A tryptophan on a strand of the target stands out in this binding site, which also takes in neighboring strands, loops and two helical stretches. The target is a bacterial methyl-accepting chemotaxis sensor/transducer protein, and the binder is a helical minibinder of 68 residues.

Target sequence: MNDAKTTMSLSDLSAVYQALNRVQAIIEFELDGTIINANEKFLGLFGYDLDEVVGRHHRIFCDPGYAESPAYSEFWRKLGQGQYDEAEFKRLAKDGREIWLQASYNPVFNEDGQPVKVVKFATDVTASKLQTAEYEGKVQAISRAQAVIEFELDGTVVTANENFLRIFGYGLDEIAGRHHRIFCEPGYAESPEYFEFWQKLGRGEYDAGEFKRIHKDGTQIWLQASYNPIFDMDSRPFKIVKFASDITQEVEARSLALLEMSTPVTKIWDGVLFAPIVGIVDSKRCHDIMNKALQSIVDQRARTLLLDIGGVAMVDTAVANHLIKIAKAAVLMGCKTIISGISPAIAQTITELGIDLGSIQTTSTIESALREAVSGSNSD

Starting binder sequence: FFEDFFPVLGRVLRTWEVRELRRFLREKARTPKERRFVRTMIRTLKRRFREKAIVERLYGVRYPRHHH

Computed backbone of the complex, before any changes:
């Protein structure tokens, strides 16, 4: 009862073949691989004229090393025995251009069931293969330039690149299968905010910013990073990819600059102010410290100012003059002024400049300065 | 109070650790004024030590710690 196909006319079969002929590359071979015929689509793809290929062997389209291989000989032997083959194949055009084909080799049988020729149907997939290779190359270039780590939606580490491992001081075997919390401060890792962060990512929402993290040795790391959910074909997130850069040095420099701009002047005892100076002291900072000290003397009705300079990073003539100017301004306000943290270098500089300290007292330590400040208070 | 305080302060300044001042606050500071003083010193010295550590990292400066 399969007679419906036996009623198909030769004109119907010819029409179907002509339709195929218009859209696919078609080439015919004798059983040994000798070319019988090829259509225009095949010839145009490979850059040959028909008379250039008829009577030649299929090997003219193949890499020479492969064409001389036992695998190639076996390929044609199997086809000659009536076996089909279908795969992707790399081939060479007349000009040497590489062509990727999705193709099938189809033995054609006579009435006695014996193979008499092979018909190849092929589709050019070269553009598709090149696009995939370019995409993969772009991903690899990004991986070389940034720290990259991948997580399951729950925060479990899947893998990380060398850049990430170097920043945090881990080996991959130490972190694969561990949770992201190992990179975080313990208090934060247990917070509701941390739980919500992972819930947000699990819903497919990305996050980006500056993040404080912890190196394997316990030291602080700052990252500029993004957490990027990756979606499957049903638009459901299944993985998180993090791209990161180490910005620790920049963040610490920024923090120090802010601290240097806002040096605190603190009341520590009745009538006693303490001003610890840390870092670089330029003209602008000197002015700001002086204004704050003088205002604090007025506001707190201070009788004593302890000015600690042991934290000043570099001391030269300009810095020494700035520090003395602050102290002298406090003396003019009627405030007993003690400078602590005088190093041998600072002492030498002050002496060489001939600076008259007047009633300004000096000590080597904060302890000594504070002893002096509170001893005067007790004598009242 | 101050006689007990200054040996502790000396050690804290050498070590850059305020733990002994926290103990002193619990055990030796009796009046509200004394407690405020010790709390203020703890906050101020912690900030100072942190700032000095940052300066050492950023500028390659080494501040003395004085415990050897």
């Amino acid at each position: 009862m399969n007679d419906a196909k036996t009623t198909m006319s030769l004109s119907d079969l010819s029409a179907v073949y002509q339709a195929l002929n218009r859209v696919q590359a078609i080439i015919e071979f004798e059983l040994d691989g000798t070319i019988i015929n090829a259509n225009e689509k095949f010839l145009g793809l490979f850059g040959y004229d028909l008379d250039e290929v008829v009577g030649r062997h299929h090997r003219i389209f193949c890499d020479p090393g492969y064409a001389e291989s036992p695998a190639y000989s076996e390929f044609w032997r199997k086809l000659g025995q009536g076996q089909y083959d279908e795969a992707e194949f790399k081939r060479l055009a007349k000009d040497g251009r590489e062509i990727w084909l999705q193709a099938s080799y189809n033995p054609v049988f006579n009435e006695d069931g014996q193979p008499v020729k092979v018909v190849k149907f092929a589709t050019d997939v070269t553009a598709s293969k090149l696009q995939t290779a370019e995409y993969e190359g772009k991903v690899q270039a990004i991986s070389r330039a940034q720290a990259v780590i991948e997580f399951e939606l729950d925060g479990t580490v899947v893998t990380a690149n060398e850049n990430f491992l170097r920043i945090f001081g881990y080996g991959l075997d130490e972190i694969a299968g561990r949770h992201h919390r190992i990179f975080c401060e313990p208090g934060y890792a247990e917070s509701p905010e941390y739980f919500e962060f992972w819930q947000k990512l699990g819903r497919g929402e990305y996050d980006a910013g500056e993040f404080k993290r912890i190196h394997k040795d316990g030291t602080q790391i700052w990252l500029q990073a993004s957490y990027n959910p990756i979606f499957d074909m049903d638009s459901r997130p299944f993985k998180i990819v993090k791209f990161a850069s180490d910005i620790t040095q920049e963040v610490e420099a920024r923090s120090l600059a802010l601290l240097e701009m806002s040096t605190p002047v603190t009341k520590i005892w009745d009538g006693v102010l303490f001003a610890p100076i840390v870092g670089i002291v330029d003209s602008k900072r000197c002015h700001d410290i002086m204004n704050k000290a003088l205002q604090s003397i007025v506001d707190q009705r201070a009788r004593t100012l302890l000015l600690d300079i042991g934290g000043v990073a570099m001391v030269d003539t300009a810095v020494a003059n700035h520090l003395i100017k602050i102290a002298k301004a406090a003396v003019l306000m009627g405030c007993k002024t003690i400078i602590s943290g005088i190093s041998p270098a600072i002492a030498q500089t002050i002496t060489e400049l001939g600076i008259d300290l007047g009633s300004i007292q000096t000590t080597s330590t904060i302890e000594s300065a504070l002893r002096e400040a509170v001893s005067g208070s007790n004598s009242d | 109070f101050f006689e007990d305080f200054f040996p502790v302060l000396g050690r804290v300044l050498r070590t850059w650790e305020v733990r002994e001042l926290r103990r002193f606050l619990r055990e030796k500071a009796r009046t509200p004024k004394e407690r405020r003083f010790v709390r203020t010193m703890i906050r101020t010295l912690k900030r100072r030590f942190r700032e000095k550590a940052i300066v050492e990292r950023l500028y390659g400066v080494r501040y003395p710690r004085h415990h050897h």

Every structure and every verdict on binding here comes from computation, not from experiment.

That tryptophan is W269. Like it, all target residues named here have numbers above 200, while binder residues run from 1 to 68. The binder's first helix sets F2, F6, L9 and L13 against W269 and the target helix spanning I366 to V374. Its third helix crosses the strands and reaches the target helix around L256, and Y63, in the following loop, meets G311. Each variant is compared with the baseline, the best design so far, which at first is the starting binder.

What happens when Y63H puts a smaller ring in the binder's loop?

Result: The variant is predicted to bind more weakly. Y63 rests against G311 and hydrogen-bonds to its backbone, whereas histidine makes no lasting target contact. The binder shifts and contacts rearrange along the first and third helices, suggesting that the tyrosine helps hold it in position.

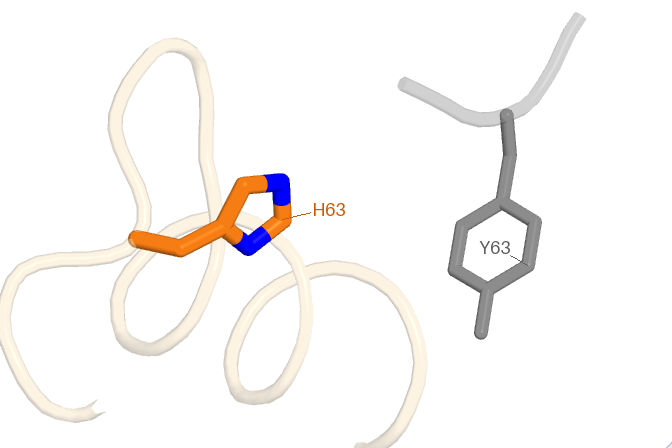
Y63H with the old binder laid onto the new pose, the old side chain gray and the new orange; target residues, blue in close-ups, are too distant to be drawn here. These views use one predicted model apiece and draw its polar contacts as dashes; the text follows the consensus of the predictions, so the two can differ.

How does F6L, in the first helix, affect the design?

Result: Predicted binding is about the same, so F6 stays. Leucine keeps the contacts with E367, L370 and R371 but not V374. Neighboring F5 picks up L370, which may offset this and a few losses elsewhere.

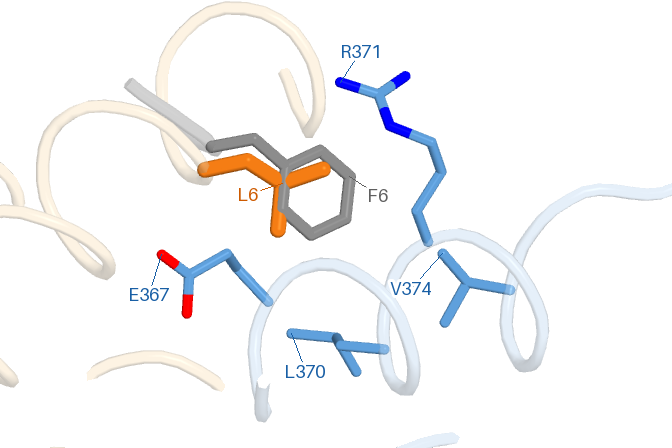
F6L beside target residues E367, L370, R371 and V374.

What does a larger ring at that position, F6W, do?

Result: The calculation has no real preference, and the baseline stands. Like leucine, tryptophan touches E367, L370 and R371 and gives up V374. The position appears to accept hydrophobic side chains of quite different sizes.

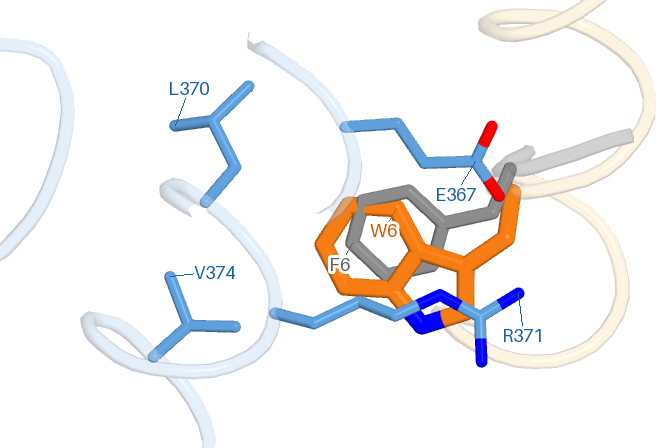
F6W with the target's E367, L370, R371 and V374.

What follows from L9H, one turn further along the first helix?

Result: This variant is far less likely to bind, by the model. L9 lies against E367, but with histidine the binder cannot be placed reliably, so there are no new contacts to inspect. Leucine may cover the nonpolar stem of the glutamate in a way that a polar ring cannot.

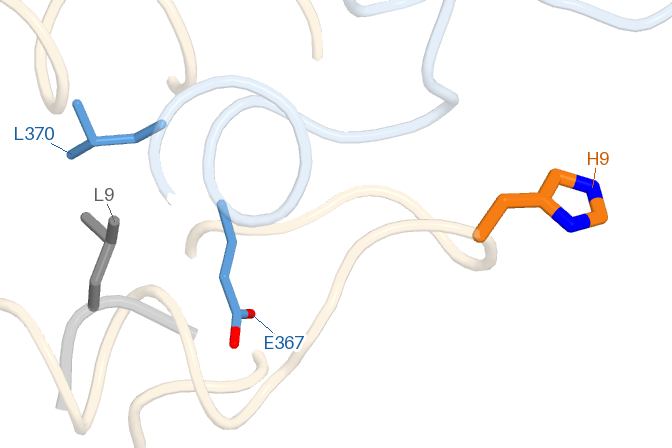
L9H laid onto the earlier design's pose, near target residues E367 and L370.

How does the binder fare with K33N in its third helix?

Result: It is expected to be a much weaker binder. K33 lies against W269 and forms a salt bridge with D270. Asparagine still touches W269 but offers D270 only a neutral hydrogen bond, and the pose moves. Lysine's charge and reach probably both matter here.

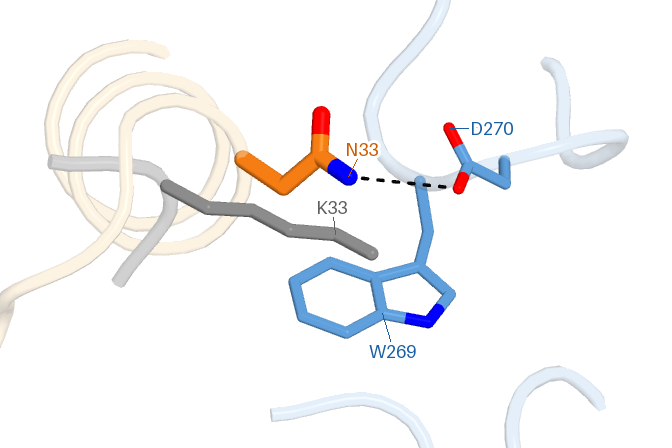
K33N next to the target's W269 and D270.

What is the effect of adding a hydroxyl to the first helix through F2Y?

Result: The mutation is strongly disfavored by the calculation. Tyrosine meets W269 and V374 as phenylalanine does, yet the binder repositions: F6 loses V374, F37 loses L370 and E51 loses L259. The local contacts do not explain the penalty, though a hydroxyl may be costly to accommodate between nonpolar neighbors.

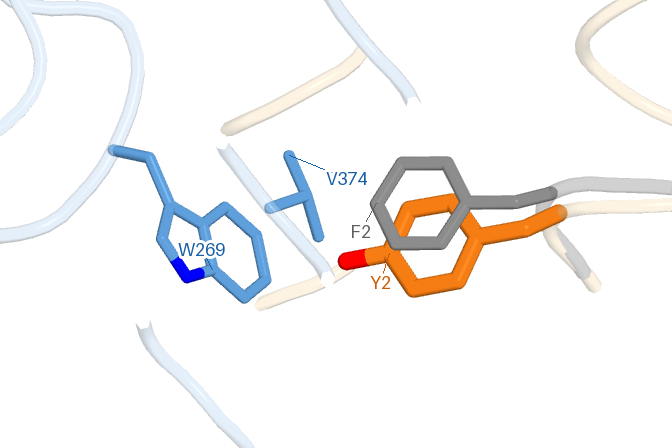
F2Y with target residues W269 and V374, the old binder laid onto the new pose.

What comes of V55A, late in the third helix?

Result: It is predicted to weaken binding. Valine sits against the target's L256, which alanine only grazes, and the L13 contact with E367 and the K52 contact with G311 also go. A single methyl group seems too small to cover this hydrophobic spot.

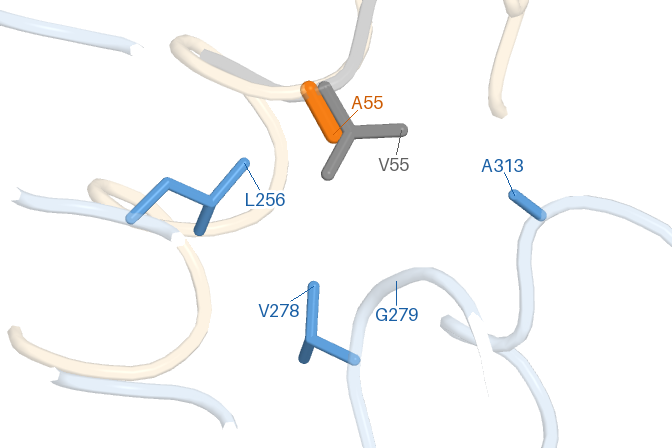
V55A among target residues L256, V278, G279 and A313.

How does F37Y, where the third helix meets the strand bearing W269, compare with the baseline?

Result: The variant is predicted to bind far more weakly. F37 contacts I268, W269 and L370. Tyrosine keeps the first two and adds a hydrogen bond to D270, but loses L370, while R48 parts from I366 and other contacts change. The new bond apparently cannot repay the disturbance to a hydrophobic cluster.

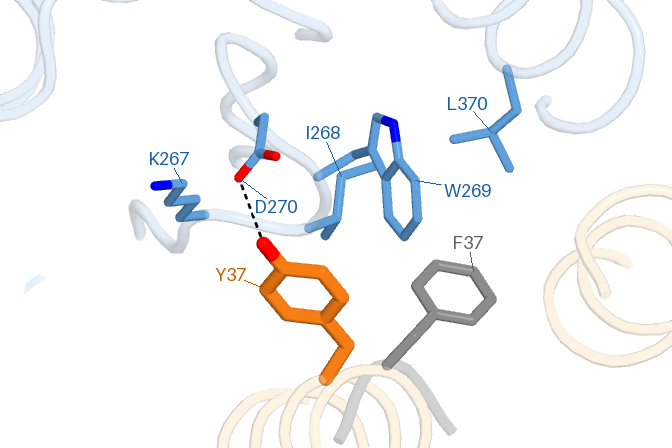
F37Y with the target's K267, I268, W269, D270 and L370.

What happens when G10Y gives a glycine in the first helix a large side chain?

Result: Predicted binding hardly moves, and the mutation is not kept. Glycine only brushes E367, and tyrosine finds no consistent partner on the target. The extra bulk presumably lies outside the interface.

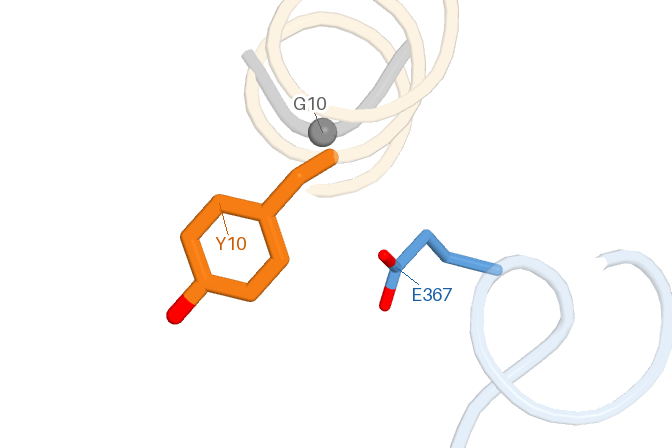
G10Y and the target's E367.

Back in the loop, what does Y63L do?

Result: This variant is expected to be a weaker binder. Leucine still lies against G311 but cannot hydrogen-bond to its backbone through the side chain. Histidine and leucine both lose that bond, which suggests that tyrosine's far-reaching hydroxyl is valuable here.

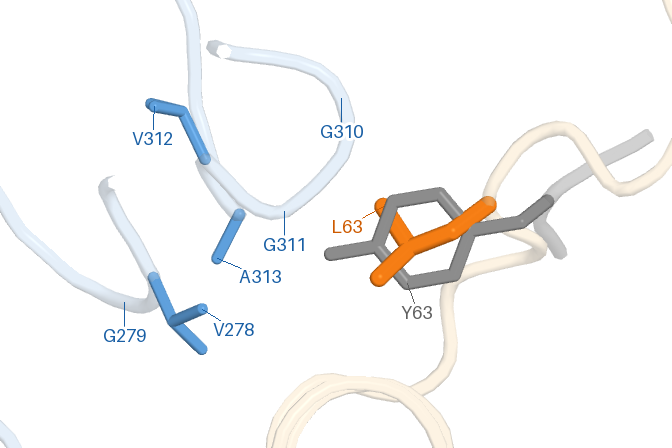
Y63L near target residues V278, G279 and G310 to A313.

How does the design respond to E51L, which removes a charge from the third helix?

Result: It is predicted to bind more tightly, and E51L joins the baseline. Leucine touches the same partners as glutamate, L259 and V278. Both are nonpolar, so the likely gain is a better chemical match, with no charge to pull partly out of water. Elsewhere, T44 gains P276 and L13 loses E367.

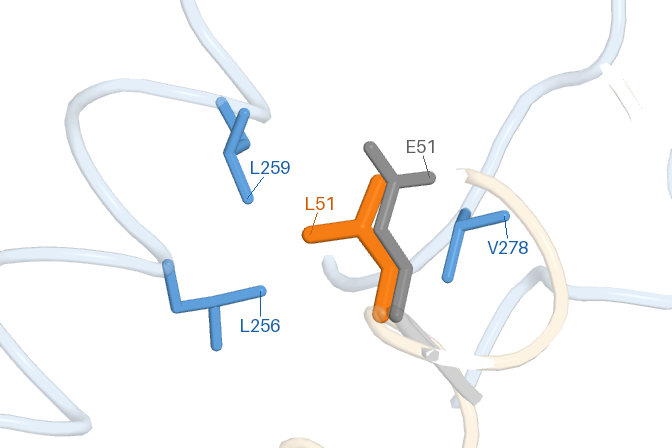
E51L with target residues L256, L259 and V278.

With L51 in place, what is the effect of F6L?

Result: The variant is about as likely to bind as the baseline, by the model, and F6 is retained. Leucine again keeps E367, L370 and R371 and lets go of V374. F5 reaches L370 and R57 settles against E252, perhaps making up the difference.

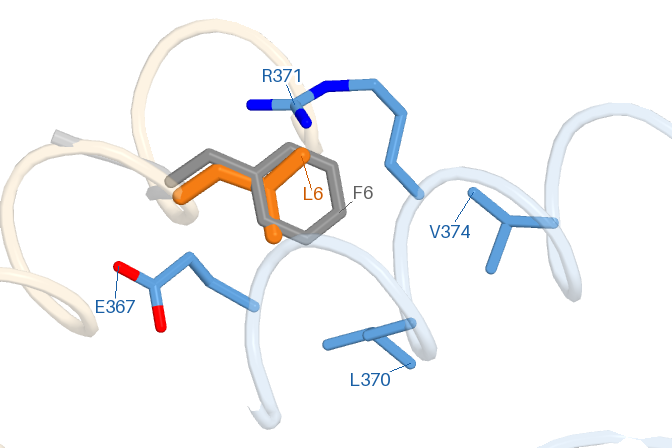
F6L shown with the target's E367, L370, R371 and V374.

What does L9R do, placing a positive charge near the target's E367?

Result: It is predicted to weaken binding greatly. A salt bridge might look plausible where leucine touches the glutamate, but no dependable bound arrangement emerges. Together with L9H, this points to a need for a nonpolar side chain, either at the interface or to support the binder's own fold.

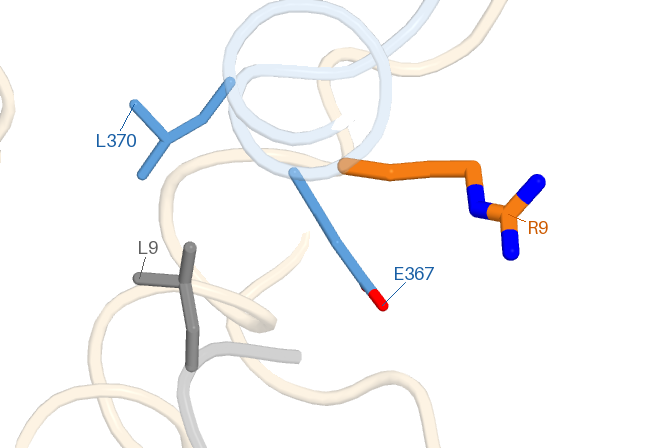
L9R laid onto the earlier design's pose, beside target residues E367 and L370.

How does T44L, midway along the third helix, turn out?

Result: The mutation is favored by the calculation and is carried forward with E51L. Threonine touches F274 and P276, while leucine keeps F274 and trades P276 for P264 and T266. The longer, wholly nonpolar side chain probably covers this mostly hydrophobic surface more fully.

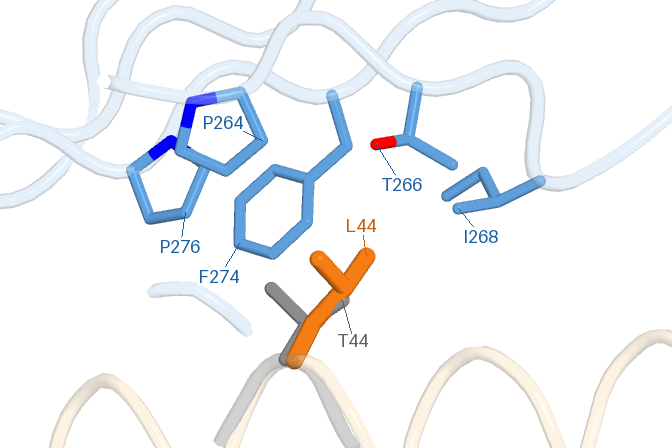
T44L among target residues P264, T266, I268, F274 and P276.

What changes when R48Y brings an aromatic ring to the next turn of that helix?

Result: Binding is expected to stay about level, so R48 remains. Arginine forms a salt bridge with D308 and touches I366. Tyrosine hydrogen-bonds to D308 and lies against it, P276, V278 and I366. The broader packing may roughly balance the lost charge pair.

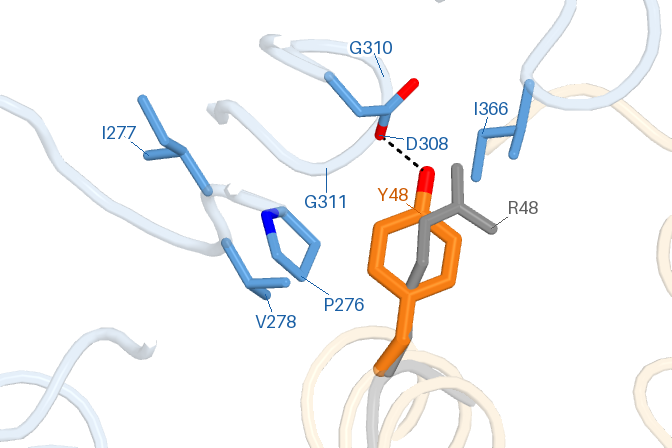
R48Y with nearby target residues, including P276, V278, D308 and I366.

The best design overall carries T44L and E51L. It is predicted to bind much more tightly than the starting binder, and its interface is modelled with confidence.

Final binder sequence: FFEDFFPVLGRVLRTWEVRELRRFLREKARTPKERRFVRTMIRLLKRRFRLKAIVERLYGVRYPRHHH

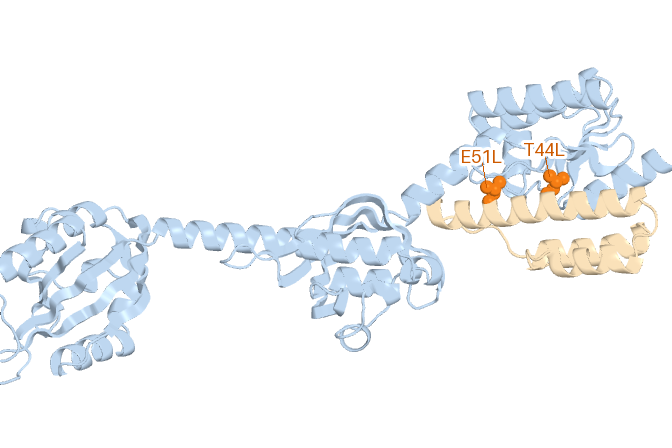
The whole final complex, with the target pale blue, the binder pale orange and the mutated side chains L44 and L51 as orange spheres.

Against this target, the predictions favor a long hydrophobic face with a few well-placed polar contacts. On the third helix, that means leucine at 44 against P264, T266 and F274, leucine at 51 against L259 and V278, and valine rather than alanine at 55 against L256. Around W269 they favor phenylalanine at binder positions 2 and 37, and beside E367, leucine at 9. The polar contacts that appear worth keeping are the K33 salt bridge to D270 and the Y63 hydrogen bond to the G311 backbone.

Other binder positions look more forgiving: 6 takes phenylalanine, leucine or tryptophan, 10 takes glycine or tyrosine, and 48 can meet D308 with arginine or tyrosine. The predictions argue against adding a hydroxyl at 2 or 37, putting a polar or charged side chain at 9, and shortening the side chains at 33, 55 or 63.